The target is a Uma2 family endonuclease.

Target sequence: MPHFFSDTGPKFRTYAAAGIPVYVLIDRHTKTAHCYTDPVLPGDDPTEACYQTDEKVNLGDPLPLPAPYPTLDTAPFRGD

Starting nanobody binder (both chains are numbered sequentially): QVQLVESGGGLVQAGGSLRLSCAASESISSLLAMGWFRQAPGPEREFVATIFFITGRIYYRNSVKGRFTISRDNAKNTVYLQMNNMKPEDTAVYYCAADGFGSGSPRGGYDYWGQGTQVTVSS

Computed backbone of the complex, before any changes:
Amino acid sequence: MPHFFSDTGPKFRTYAAAGIPVYVLIDRHTKTAHCYTDPVLPGDDPTEACYQTDEKVNLGDPLPLPAPYPTLDTAPFRGD
Amino acid sequence: QVQLVESGGGLVQAGGSLRLSCAASESISSLLAMGWFRQAPGPEREFVATIFFITGRIYYRNSVKGRFTISRDNAKNTVYLQMNNMKPEDTAVYYCAADGFGSGSPRGGYDYWGQGTQVTVSS
């Protein structure tokens, strides 16, 4: 199951180092949603881990998620 | 809020062994990761070893691979660092760190840190 988070957070590198295959971030400051996939560690230091793929949409637009997960409706996260 | 308490530091001769312990104030099964960092005289705290609990992934700094082993005891909420074949360059203050789920610190990095324990390796 993907890990879903509704706020911008510093967990990007830690989740990539953990090998969590799908990380969804809702960024209310920039009004975007991200689906990060393909976690990698470029060396052997987990503090440098990252995701290679960032599927980004504006809040309100559907966010594609990798199979078997359905596309995420991001309209509920739009703060008007 | 997780509190971390390190123990097991001290003086050891080169080639010797030492085991550090880090006790957490809550279940380590509820955390994303725990690990060890160290700071020698000099500007930078450096990564030593980490264990990620959900995935079971373990990472080591290259210079300690084969000599140091990180392990855990869930019943005691404790993570250990077994340090074998120690060298003078291992001399440092060793810090335990833990990272939780959810919204972490805005600054990034690990959420919780211990006070540190001194490890000194004499030649």

All structures and binding outcomes here are computed predictions, not assay measurements.

The first mutant combines F52V, T55I and G102Q. In the binder's CDR2, F52 rests against target T14, A17, A18 and P46, while T55 contacts target A18 and hydrogen-bonds to its backbone. G102, in CDR3, only grazes the target. When these swaps enter the binder, predicted affinity falls, and the starting design remains the running best. The mutant has no reliable pose. Losing the ring at 52 or the hydroxyl at 55 could be responsible, but the swaps cannot be separated.

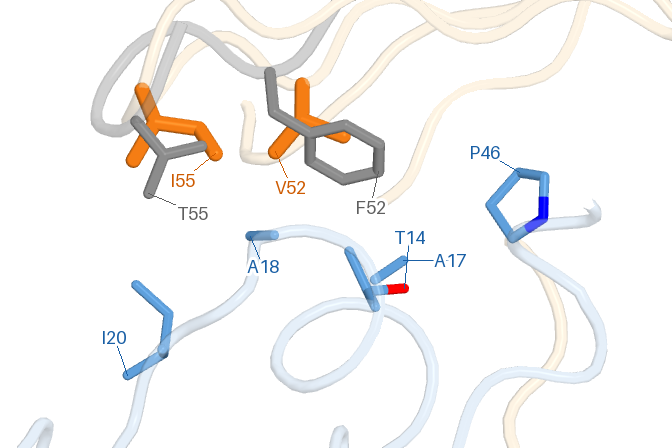
F52V and T55I near target T14, A17, A18, I20 and P46, with old side chains gray, new ones orange and target residues blue. These views use one predicted model apiece and draw its polar contacts as dashes; the text counts only contacts that most of the models share.

F52Y adds a hydroxyl to the ring that lies against target T14, A17, A18 and P46. With this swap, the complex is predicted to be much more stable, and the mutant becomes the running best. Y52 keeps the same partners. Binder T50 now reaches target P46, binder R57 moves from target G19 to A18, and binder N62 loses its backbone hydrogen bond to target D44. Tyrosine may better suit this partly polar patch, although the contacts do not explain so large a gain.

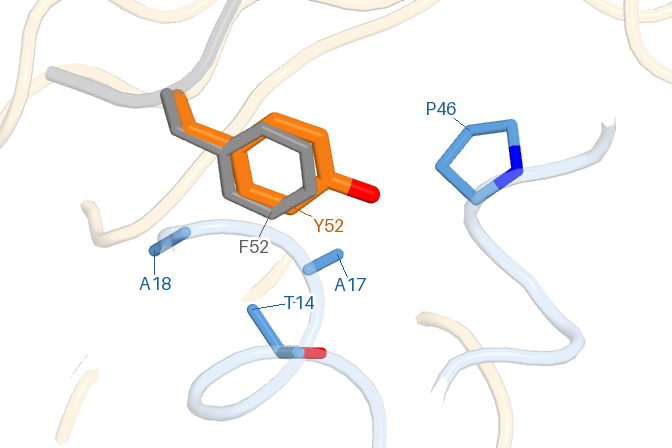
F52Y with target T14, A17, A18 and P46.

The next mutant carries Y59G, D99S and R107Q. Y59, in CDR2, hydrogen-bonds to the backbone of target A17 and touches target A17, L41 and P46. In CDR3, D99 forms a salt bridge with target K11 and a hydrogen bond with target T14, while R107 has no lasting partner. The combination is predicted to be strongly affinity-reducing and is set aside. No dependable pose emerges, plausibly because an aromatic anchor and a charge pair disappear together.

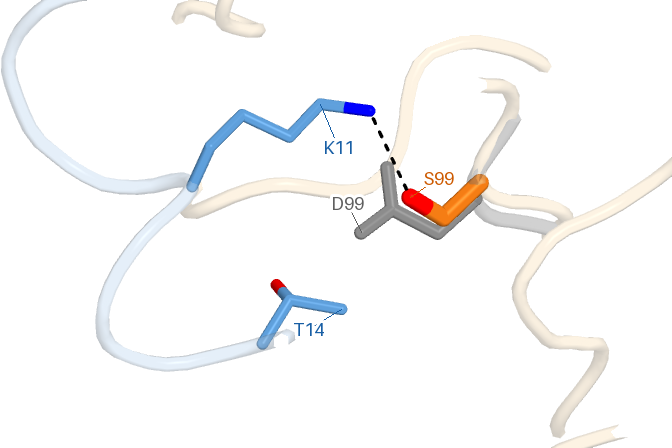
D99S with target K11 and T14.

R57V shortens a CDR2 side chain that leans on target A18. When it is introduced, predicted affinity holds about level, and the running best is unchanged. V57 only brushes target A17 and A18, and binder N62 regains its backbone bond to target D44. Arginine's length and charge appear to contribute little here.

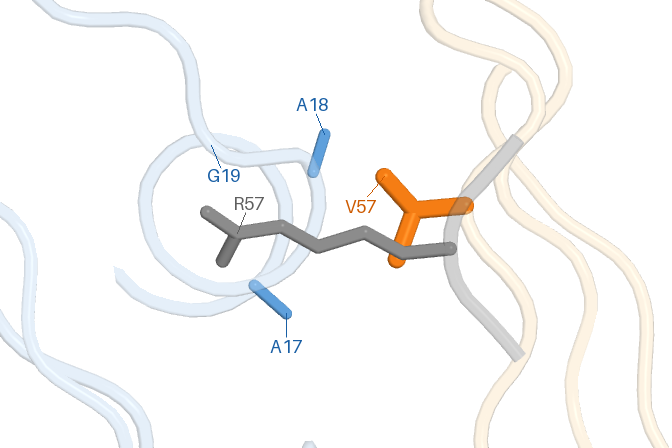
R57V with target A17, A18 and G19.

L32F enlarges a CDR1 residue that touches target K11, T14 and Y15. Should the binder acquire it, the complex is expected to be less stable, so it is not kept. F32 leaves target K11 and reaches target A18 and I20, and the pose shifts. Binder Y52 loses target T14, and binder D111 loses its salt bridge to target K11. In this background, the ring seems to fit at the expense of other contacts.

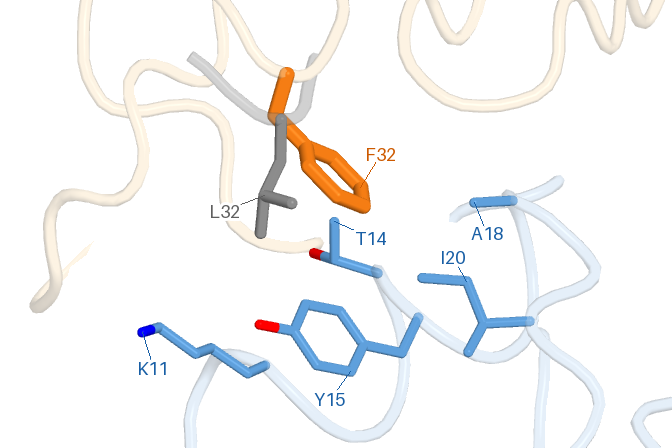
L32F with target K11, T14, Y15, A18 and I20.

L32F is then combined with Y52D and G108A. L32 lies on target K11, T14 and Y15, Y52 covers target T14, A17, A18 and P46, and G108 in CDR3 skims target P10. This variant sharply reduces predicted affinity and is dropped. It cannot be placed with confidence. A short, charged aspartate is probably a poor replacement for a ring among alanines and proline, though its effect is not isolated.

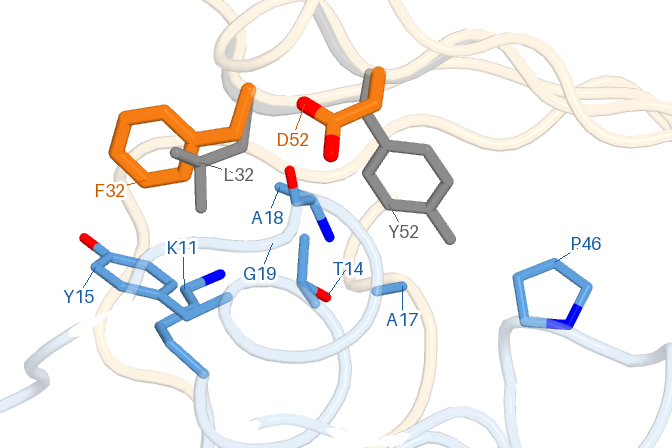
L32F and Y52D, laid onto the earlier design's pose, with target K11, T14, Y15, A17, A18, G19 and P46.

T50W replaces a small CDR2 residue that touches target P46. With tryptophan in the binder, predicted affinity falls steeply, and the running best stands. The mutant has no trustworthy pose. Binder F47, Y52 and Y59 already surround target P46, probably leaving too little room for an indole.

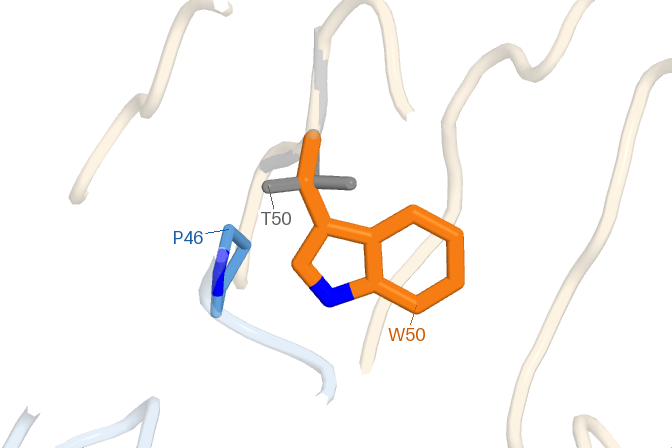
T50W, laid onto the earlier design's pose, with target P46.

Another mutant joins L32F with F101P and D111G in CDR3. L32 contacts target K11, T14 and Y15, F101 grazes target K11 and Y15, and D111 forms a salt bridge with target K11. Given these swaps, the complex is predicted to be more stable, and all three pass into the running best. F32 rests on target T14, while P101 and G111 have no persistent partners. Binder R107 gains a salt bridge to target D45 and a hydrogen bond to target T47. Since L32F alone is unfavorable, the other swaps may reshape CDR3 to accommodate the ring and bring R107 into reach.

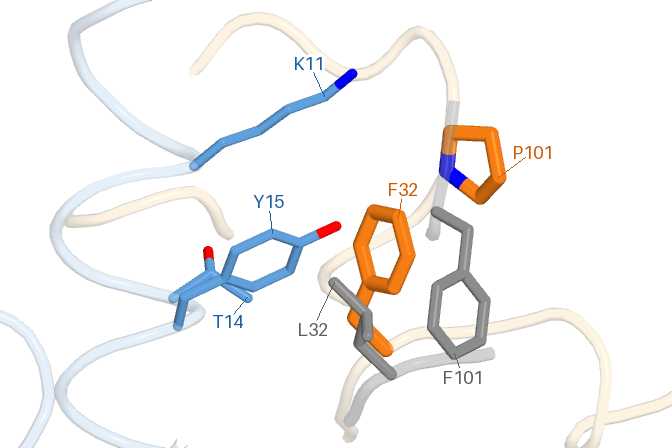
L32F and F101P with target K11, T14 and Y15.

F32R exchanges the ring resting on target T14 for a positively charged side chain. The swap is predicted to be affinity-reducing and is not retained. R32 touches target K11, T14 and Y15, but its charge sits close to that of K11. Binder F47 and N62 also let go of target D44. Repulsion from the lysine likely outweighs the added packing.

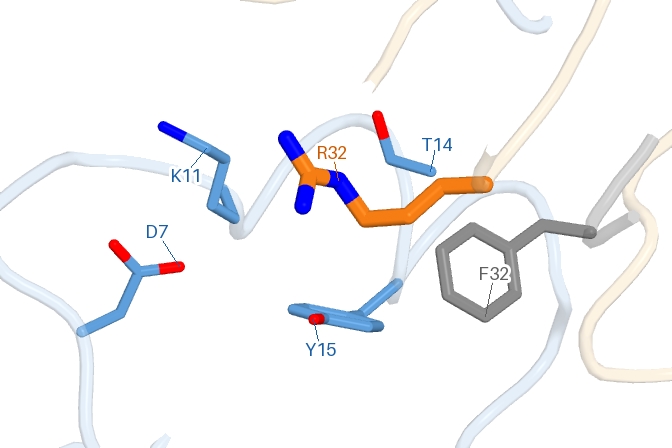
F32R with target D7, K11, T14 and Y15.

G100A, G102L and Y110F all lie in CDR3. Neither glycine holds a regular contact, while Y110 sits against target T47. When the binder takes these swaps, predicted affinity rises, making this mutant the running best. F110 keeps target T47, and L102 has no stable partner. The backbones of binder A100 and G104 now hydrogen-bond to target K11, which binder F32 also touches. Replacing two glycines may steady the loop around the lysine, but no single swap can be credited.

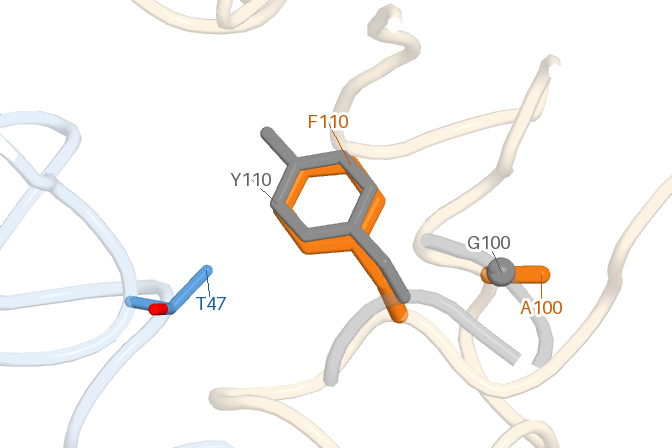
Y110F and G100A with target T47.

T55W, D99S and P106V come next. T55 hydrogen-bonds to the backbone of target A18, D99 engages target K11 and T14, and P106 in CDR3 has no consistent contact. With these changes, the modelled complex is much less stable, and they are discarded. W55 lies on target G19, I20 and P21 without the backbone bond. S99 keeps a hydrogen bond to target T14 but cannot form the salt bridge, V106 remains unengaged, and binder F47 and N62 lose target D44. The new nonpolar contacts apparently cannot replace the lost polar ones.

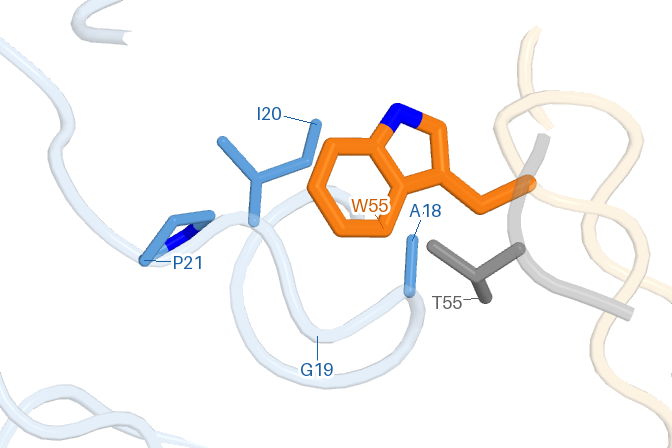
T55W with target A18, G19, I20 and P21.

F32L and Y52F restore two starting residues, accompanied by R57I. F32 touches target K11 and T14, Y52 spans target T14, A17, A18 and P46, and R57 meets target A18. The set is computed to be affinity-reducing and is not adopted. L32 and F52 keep the same partners, and I57 barely reaches target A17 and A18. Binder G104 and G108 lose their backbone bonds to target K11 and T14, respectively. The result fits the earlier preference for tyrosine at 52, without isolating it.

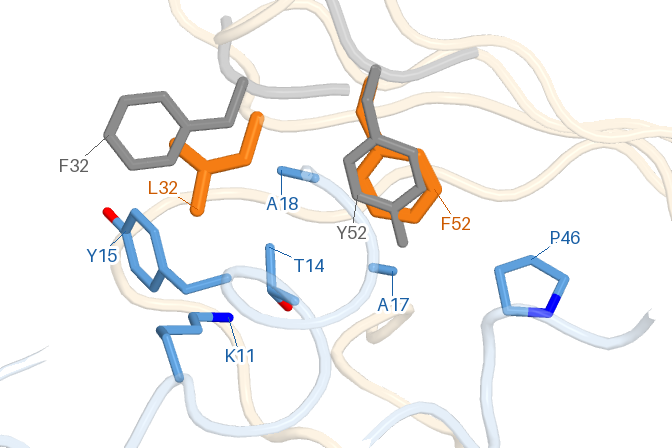
Y52F and F32L with target K11, T14, Y15, A17, A18 and P46.

I54P alters a CDR2 residue that lies against target Y15. Once proline is in place, predicted affinity drops sharply, leaving the running best as it is. P54 has no sustained contact. Binder F32 moves from target K11 to Y15, and binder S103 and G104 lose their hydrogen bonds to K11. Proline probably both removes useful nonpolar packing and distorts the loop.

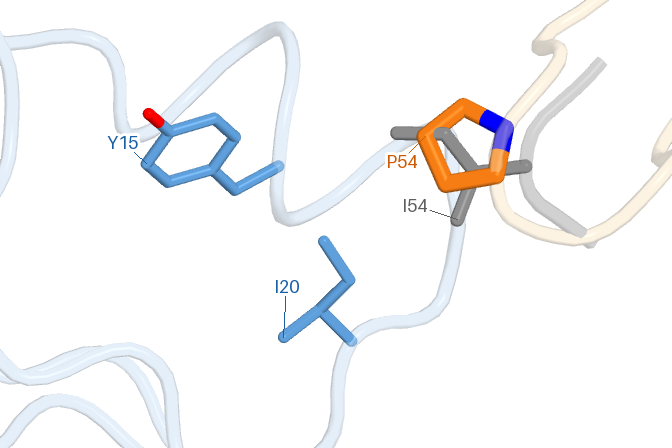
I54P with target Y15 and I20.

P101Y replaces a CDR3 proline that only skims target K11. With this swap, the complex is expected to be less stable, and proline stays. Y101 makes a backbone hydrogen bond to target K11, but binder A100 and G104 lose theirs, and binder R107 loses its hydrogen bond to target T47. Proline's value here may lie in shaping the loop so that its neighbors can bind.

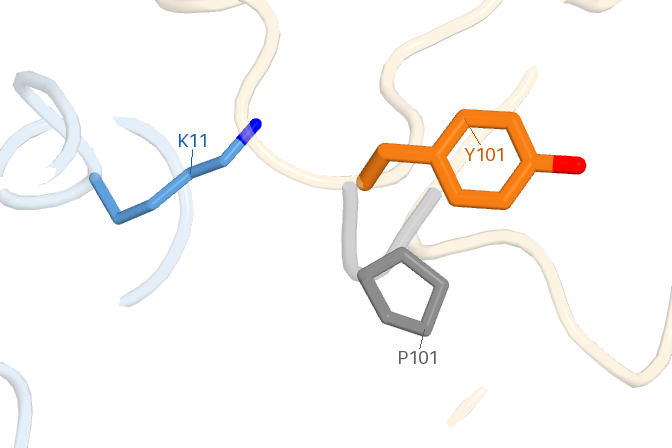
P101Y with target K11.

The following mutant has T55Q, A100L and S105Y. T55 hydrogen-bonds to the backbone of target A18, the A100 backbone bonds to target K11, and S105 touches target P10. Together they are predicted to be strongly affinity-reducing, and none is kept. Q55 touches target A18 and G19 without the hydrogen bond, while L100 and Y105 find no steady partners. The pose shifts, parting binder F32 and G104 from target K11 and binder Y52 from target T14. One or more of these larger side chains may not fit.

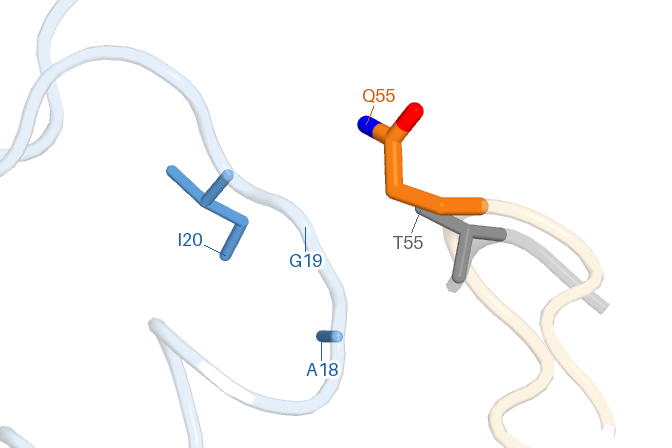
T55Q with target A18, G19 and I20.

F110L removes the CDR3 ring that sits against target T47. When leucine takes its place, predicted affinity falls greatly, so F110 is retained. L110 hardly reaches T47, the pose shifts, and binder S103 and G104 lose their hydrogen bonds to target K11. Both tyrosine and phenylalanine maintain the T47 contact, suggesting that an aromatic ring is needed to span the gap and support the loop.

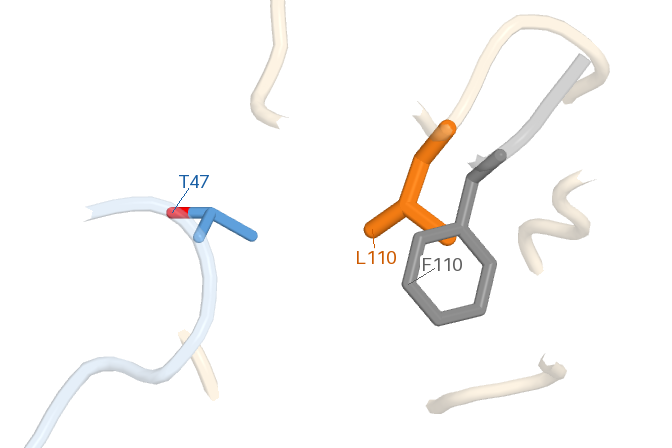
F110L with target T47.

T50P changes the threonine that contacts target P46. With proline here, the complex is predicted to be less stable, and the swap is not carried forward. P50 makes only a glancing contact with target P46, and binder F47 and N62 lose target D44. Proline lacks a backbone NH and may disturb the strand that supports this part of the binding face.

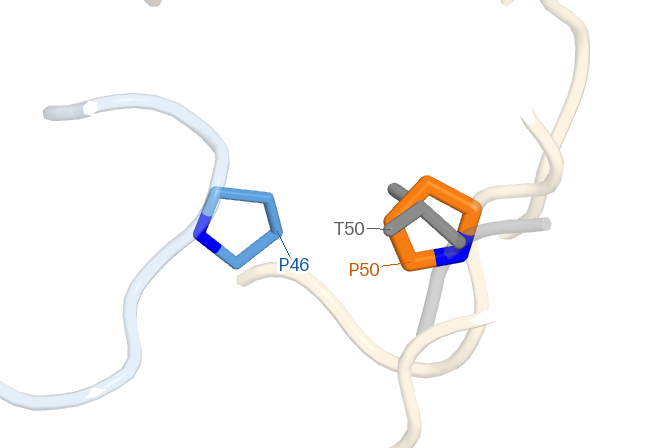
T50P with target P46.

F32A, Y52F and S103T are tried together. F32 touches target K11 and T14, Y52 covers target T14, A17, A18 and P46, and S103 hydrogen-bonds to target K11. This variant is strongly affinity-reducing in the prediction and is set aside. With no credible pose, the cause is uncertain, though reduced bulk at 32 and the missing hydroxyl at 52 are both candidates.

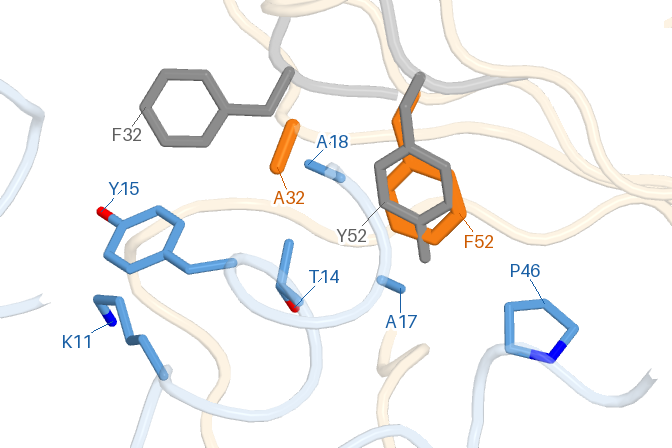
Y52F and F32A with target K11, T14, Y15, A17, A18 and P46.

F32A is also combined with R107E and F110P. F32 lies against target K11 and T14, R107 forms a salt bridge with target D45 and a hydrogen bond with target T47, and F110 rests on T47. When all three enter the binder, predicted affinity falls steeply, and the running best is unchanged. A32 only grazes target T14, E107 and P110 have no lasting contacts, and binder S103 and G108 lose their hydrogen bonds to the target. Removing two rings and reversing the charge that paired with D45 probably undermines both contact patches.

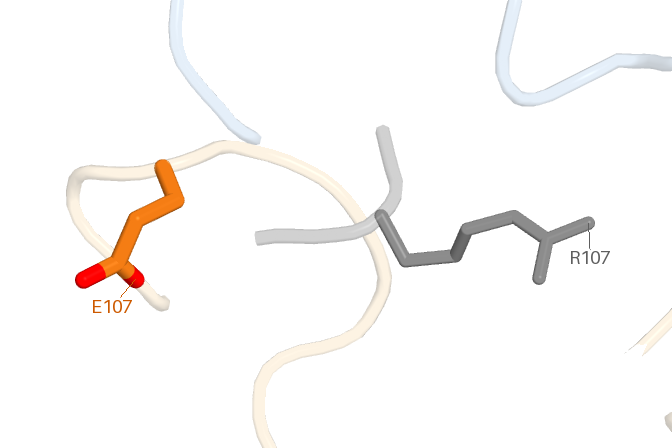
R107E, with the old binder laid onto the new pose and no target residue close enough to be drawn.

The best design overall carries L32F, F52Y, G100A, F101P, G102L, Y110F and D111G. It is predicted to bind much better than the starting design, with moderate confidence in the modelled interface.

Final sequence: QVQLVESGGGLVQAGGSLRLSCAASESISSLFAMGWFRQAPGPEREFVATIYFITGRIYYRNSVKGRFTISRDNAKNTVYLQMNNMKPEDTAVYYCAADAPLSGSPRGGFGYWGQGTQVTVSS

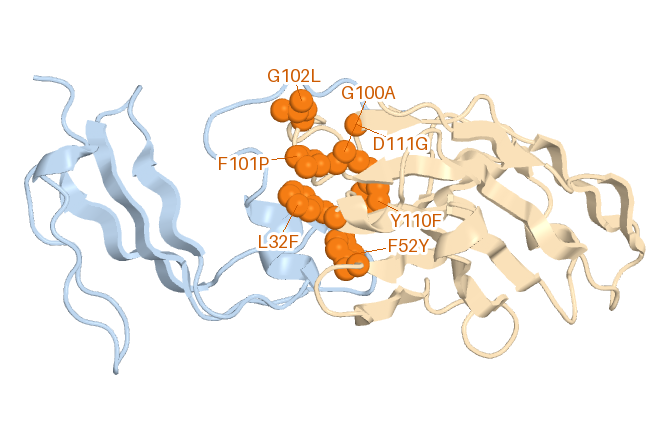
The whole final complex, with the target pale blue, the binder pale orange and side chains that differ from the start as orange spheres.

The predictions favor a binder that covers the target's T14–A18 helix and its D44–T47 stretch with aromatic rings. Tyrosine at binder position 52, bridging target T14, A17 and A18 to P46, is the clearest single gain. Binder Y59 and F47 also flank target P46, and binder F37 and F110 meet target T47. Nonpolar side chains suit binder positions 32 and 54, beside target T14 and Y15, although phenylalanine at 32 is favored only alongside the CDR3 changes.

The favored design also holds target K11 with binder D99, S103 and the backbones of A100 and G104, apparently helped by P101. Binder R107 pairs with target D45, while binder T55 and Y59 hydrogen-bond to the backbone of target A18 and A17. Support for most of these polar side chains comes from combined swaps and is less direct. Binder position 57 tolerates valine, and the D111 salt bridge can be given up in a reshaped loop.

The predictions disfavor positive charge at binder position 32 next to target K11, tryptophan at 50, proline at 50 or 54, tyrosine in place of P101, and leucine in place of the ring at 110.